Designing a nanobody against an Asp23 family protein

The target was an Asp23 family protein from Actinocatenispora rupis. Its binding site combined a helical surface, where nonpolar side chains lay among several arginines, with neighboring loops and the N-terminal segment.

Target sequence: MDVMTDPNVAARVLARICRLAAARVPGVAAVTSVAVDPTGVSPRPPGAAVRLDVQVDGTVSAPDAAAAVRAAVRDELARAGFRTTWVDVTVTVLGYPRPR

Starting nanobody sequence: QVQLQESGGGSVQAGGSLRLSCVASGSISIILSADWYRQAPGKQRELVAGINLSGGTRYGDFVKGRFTISRDNAKNTVYLQMDSLKPEDTAVYYCAARLLIEGDYLDDYWGHGTQVTVSS

All structures and effects on binding described here were predicted by computer, and none was measured at the bench. Residues were numbered sequentially along each chain, without an antibody numbering scheme.

In the starting model, the binder's CDR1 loop reached target M4, R16 and I17, while CDR2 lay against target A80, G81 and F82. CDR3 covered target R16, I17 and L20 and extended to E76 and R79. Each mutant was made from the best design so far, called the working design, and compared with it.

The first mutant, S33T with D104T, was predicted to bind more weakly. In CDR3, D104 had formed a salt bridge with target R16 and rested against L20. Threonine gave up the bridge and only grazed that leucine, and binder L106 lost contact with target I17. Position 33 in CDR1 hardly reached target R79 before or after, so the missing negative charge seemed the likelier cause.

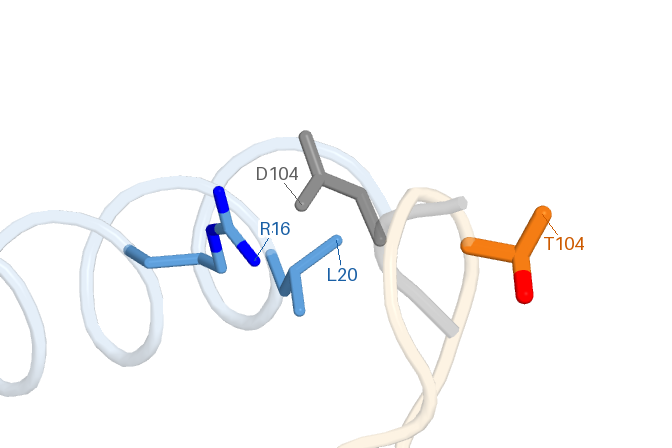
D104T is shown near target R16 and L20, with the old side chain in gray, the new one in orange and target residues in blue. These views use one predicted model apiece and draw its polar contacts as dashes; the description keeps to bonds found in a majority of the models.

The CDR1 changes S29N and L32P came out behind in the prediction. Asparagine kept the hydrogen bond to target R16, and proline still touched target I17. Elsewhere, binder I30 and L53 left target M4 and framework N73 lost its hydrogen bond to target D2, although L53 gained target V3 and binder D108 paired with target R79. Proline restricts the backbone and may have shifted the loop.

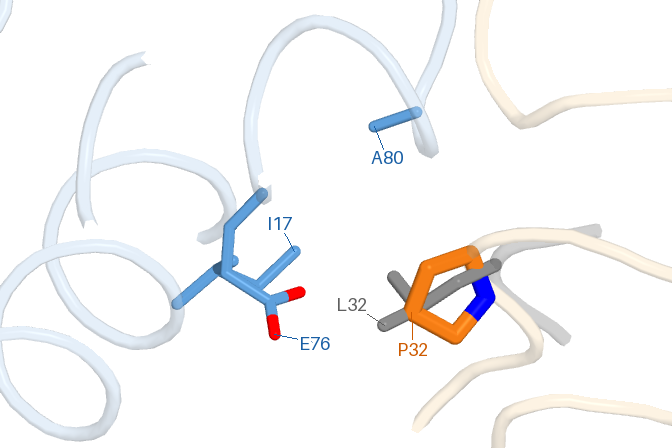
L32P is shown with target I17, E76 and A80.

Combining L32Y in CDR1 with L100T in CDR3 was expected to reduce affinity greatly, and no reliable complex was obtained. Both leucines had rested on target I17, with L100 also against target R16. A larger aromatic residue on one side and a shorter, more polar one on the other plausibly spoiled the fit around this nonpolar spot.

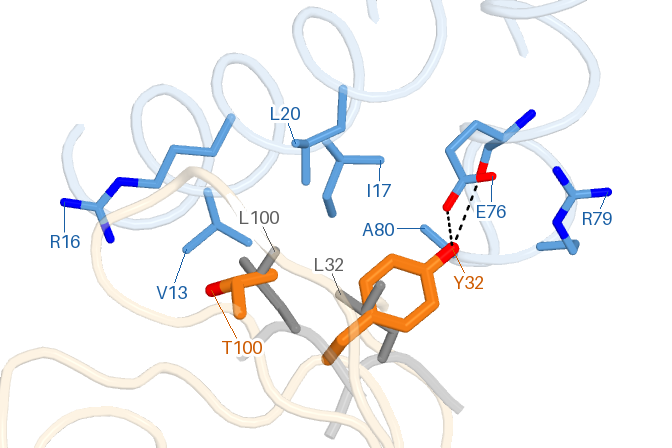
L32Y and L100T appear among target residues including V13, R16, I17 and L20.

L100E with D104F, both in CDR3, was strongly disfavored by the calculation. The binder could not be placed with confidence, leaving only the old contacts as a guide. The changes put a charge where leucine had covered target I17 and removed the carboxylate paired with target R16. Acidic and nonpolar groups apparently could not simply trade places along this loop.

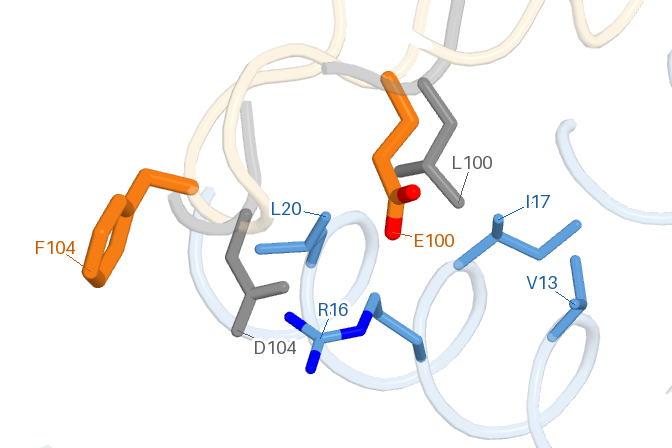
L100E and D104F are shown with target V13, R16, I17 and L20.

The mutant carrying L53R in CDR2 and L106F in CDR3 was predicted to bind far more weakly, with no dependable binding geometry. L53 had contacted target M4 and A80, and L106 had lain across target I17, L20 and E76. A long, charged arginine probably suited the nonpolar surroundings of position 53 poorly, though its effect could not be separated from that of the phenylalanine.

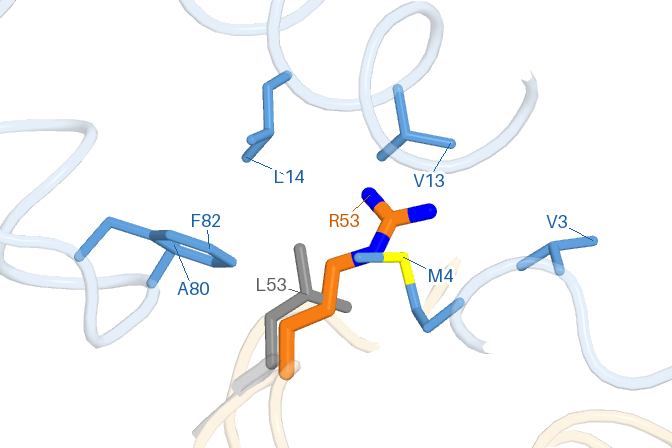
L53R, overlaid on the working design's pose, is shown with target residues including M4, L14 and A80.

S33L in CDR1 and S54T in CDR2 together came out far behind in the prediction. Leucine, like serine, only brushed target R79. Threonine kept the contacts with target P46, G81 and F82 and the backbone hydrogen bond to A80, but lost serine's hydrogen bond to the G81 backbone. Binder I30, N73 and L100 also lost their respective contacts with target M4, D2 and I17. The extra bulk at either position may have nudged the binder out of place.

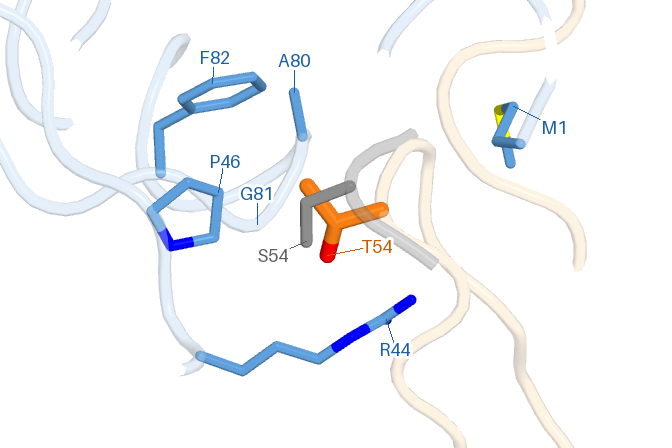
S54T is shown beside target P46, A80, G81 and F82.

S29Q in CDR1 with Y105S in CDR3 left predicted binding about the same. Glutamine preserved the hydrogen bond to target R16 and added packing against it, while position 105 only skimmed target L20 with either side chain. Binder I30 lost target M4, and binder L106 lost target I17. Small gains and losses may have canceled, and the changes were not kept.

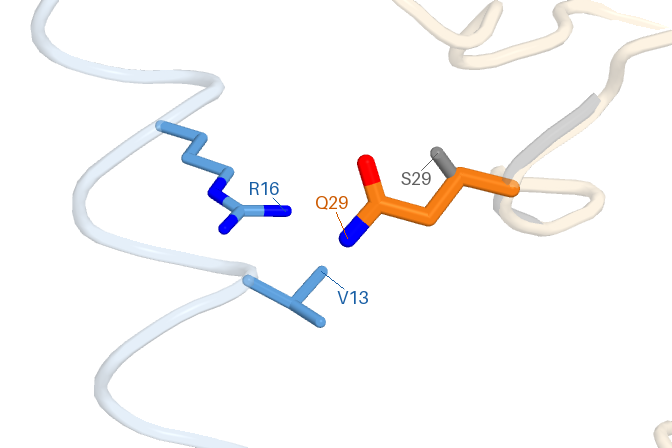
S29Q is shown with target V13 and R16.

The pair N52S in CDR2 and L106F in CDR3 was predicted to impair binding. Asparagine had fitted against target A80 and G81, which the shorter serine scarcely reached. Phenylalanine retained target L20 and E76 and the backbone hydrogen bond to R24, and added packing on R24, but no longer met I17. Binder L100 also lost target I17, and binder I30 lost target M4. Looser packing across the site was a plausible cause, and the starting sequence remained the working design.

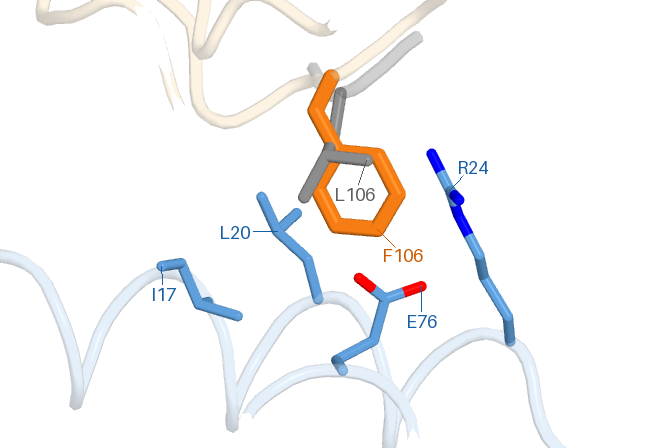
L106F is shown with target I17, L20, R24 and E76.

S54A in CDR2 with G103P in CDR3 was expected to enhance affinity. Alanine kept the packing on target P46, G81 and F82 and the backbone hydrogen bond to A80, suggesting that serine's bond to G81 was dispensable and that small size mattered more. Glycine 103 had made no consistent contact, whereas the proline backbone accepted a hydrogen bond from target R16. Neighboring binder E102 gained a salt bridge to the same arginine, although binder L106 lost its backbone bond to target R24. Proline may have held CDR3 in a shape suited to R16, but neither change was tested alone. Both entered the working design.

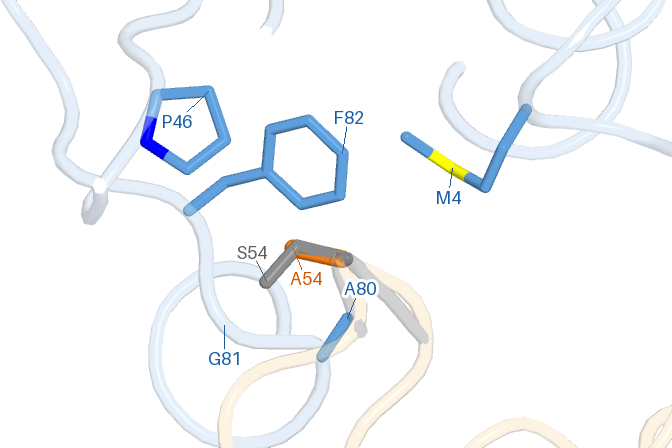
S54A is shown with target M4, P46, A80, G81 and F82.

The calculation disfavored the next mutant, L32D in CDR1 with T57K in CDR2. Aspartate made only glancing contact with target I17 and R79, where leucine had sat against I17. Binder L100 also lost target I17, and binder L106 lost target L20 and E76. Position 57 had no lasting contact in either form, so the likelier cost was placing a charge on a nonpolar patch.

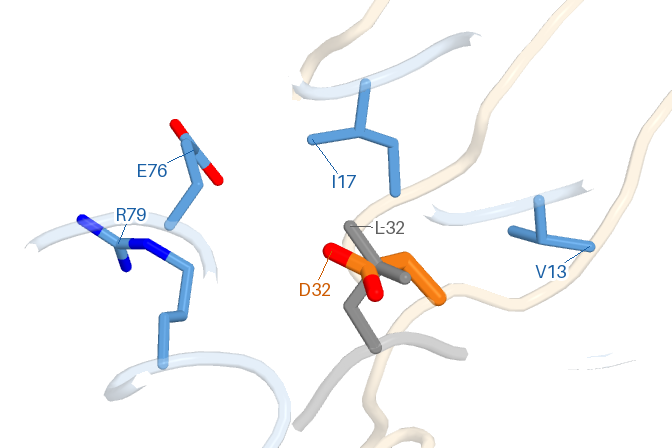
L32D is shown with target V13, I17, E76 and R79.

With S33E in CDR1 and L106Y in CDR3, the nanobody was predicted to bind more tightly. Glutamate formed a salt bridge with target R79, which serine had hardly reached. Tyrosine kept leucine's contacts with target I17, L20 and E76, added packing on R24, and hydrogen bonded to R24 and E76. Binder R98 no longer sat near the like charge of target R24, while binder N73 lost its bond to target D2 and binder D104 lost a salt bridge to target R19. Each new side chain offered something earlier substitutions had lacked, a charge at 33 and a ring hydroxyl at 106, so either or both may have contributed. Both were carried forward.

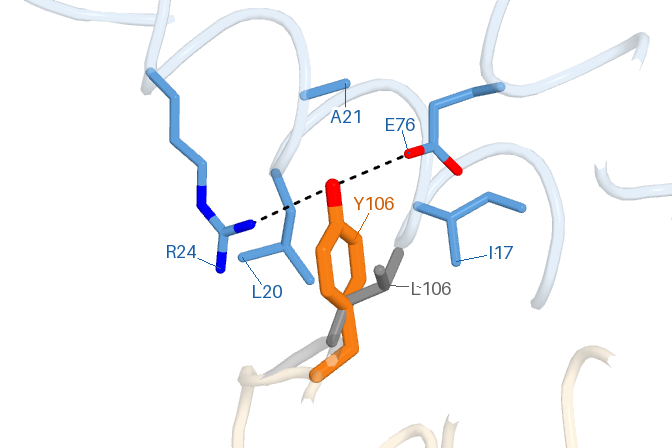
L106Y is shown with target I17, L20, A21, R24 and E76.

S29P in CDR1 with N52F in CDR2 was expected to reduce affinity relative to this new working design. Proline lost the hydrogen bond to target R16 and found no stable contact in its place. Phenylalanine kept target A80 and G81 and also lay against R79. That added packing may have been too little to offset the proline, or the ring may have carried a cost of its own.

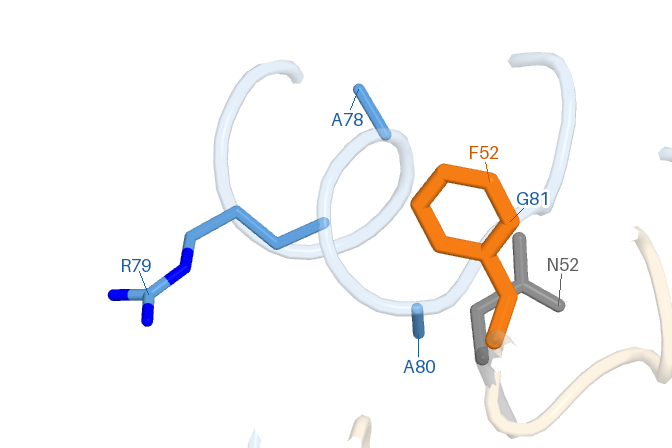
N52F is shown with target A78, R79, A80 and G81.

E33T in CDR1 and L53V in CDR2 were together predicted to impair binding severely, and the modelled complex was too uncertain to interpret. Threonine removed the charge that had paired with target R79. In the working design L53 contacted target V3, V13 and A80, a span that the shorter valine may have been unable to cover.

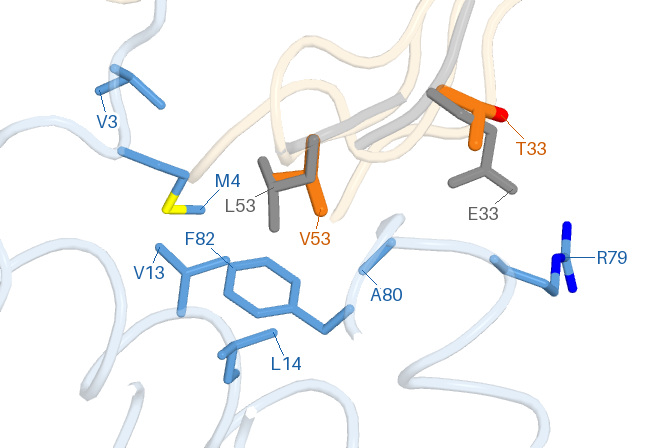
L53V and E33T, overlaid on the working design's pose, are shown with target residues including V3, V13, R79 and A80.

The prediction put N52T in CDR2 with R98Y in CDR3 far behind, and gave no trustworthy placement of the binder. N52 had rested on target A80 and G81. R98 had formed a salt bridge with target E76 and lain against R79 despite their like charges. Tyrosine could not supply that bridge, which may have mattered more than any relief from repulsion, although the threonine could also have contributed.

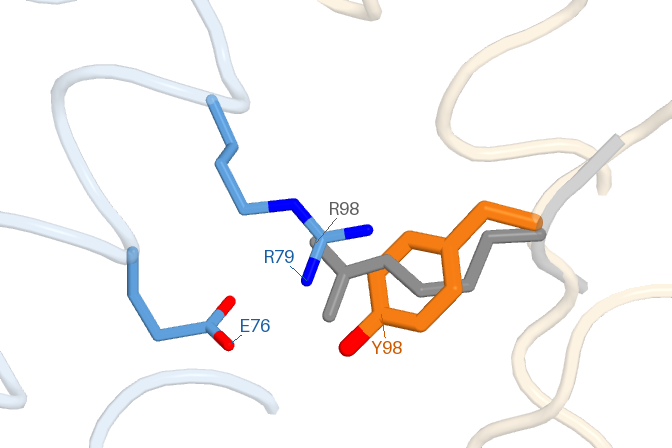
R98Y, overlaid on the working design's pose, is shown with target E76 and R79.

Much weaker binding was predicted for L53H in CDR2 with R98Q in CDR3, again without a credible complex. Histidine brought a polar ring to the spot where leucine had met target V3, V13 and A80, and glutamine lacked the charge to pair with target E76. The result was consistent with a need for leucine at 53, arginine at 98, or both.

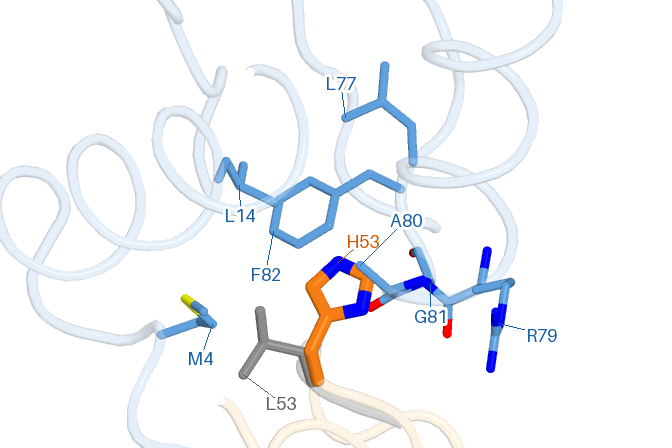
L53H, overlaid on the working design's pose, is shown with target residues including M4, L14, A80 and F82.

L32F in CDR1 with A54F in CDR2 was heavily disfavored by the calculation, and the binder's position was left unresolved. Leucine had contacted target I17, while alanine had fitted against target P46, G81 and F82 with its backbone bonded to A80. Both replacements were nonpolar, so crowding by one or both rings was the simplest inference.

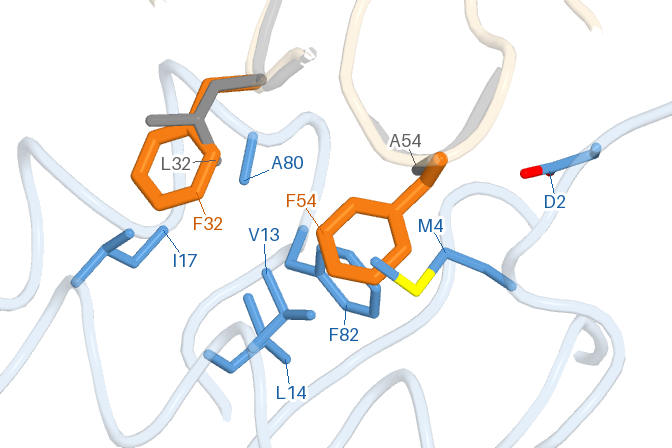
A54F and L32F, overlaid on the working design's pose, are shown with target residues including M4, I17, A80 and F82.

The best design overall carried S33E, S54A, G103P and L106Y. It came out far ahead of the starting nanobody in the prediction, and its interface was modelled with confidence.

Final sequence: QVQLQESGGGSVQAGGSLRLSCVASGSISIILEADWYRQAPGKQRELVAGINLAGGTRYGDFVKGRFTISRDNAKNTVYLQMDSLKPEDTAVYYCAARLLIEPDYYDDYWGHGTQVTVSS

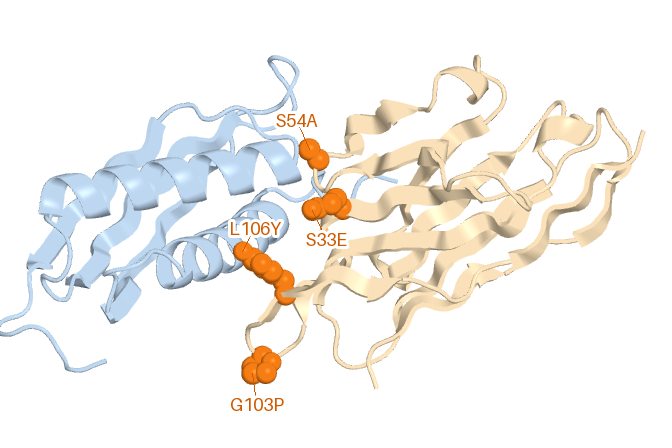
The whole final complex is shown with the target in pale blue, the binder in pale orange and the side chains that differ from the start as orange spheres.

Because changes came in pairs, preferences at single positions remained inferences. The predictions favored a nonpolar core, with binder L32 and L100 on target I17 and binder L53 against target V3, V13 and A80. Around it they favored complementary charges: binder E33 for target R79, binder E102 and D104 for target R16, and binder R98 for target E76. Target R16 was also served by a hydrogen-bonding side chain at binder position 29 and by the backbone of binder P103. Tyrosine suited binder position 106, where it covered target I17 and L20 while bonding to R24 and E76. Beside target A80 to F82, the calculation favored asparagine at binder position 52 and a small alanine at 54, with the CDR2 backbone bonded to target A80.

The changes to avoid, as far as the predictions showed, were charged or polar replacements for the core leucines, aromatic rings or proline at binder position 32, a shorter side chain at 53, added bulk at 54, and removal of the charges at 33, 98 and 104.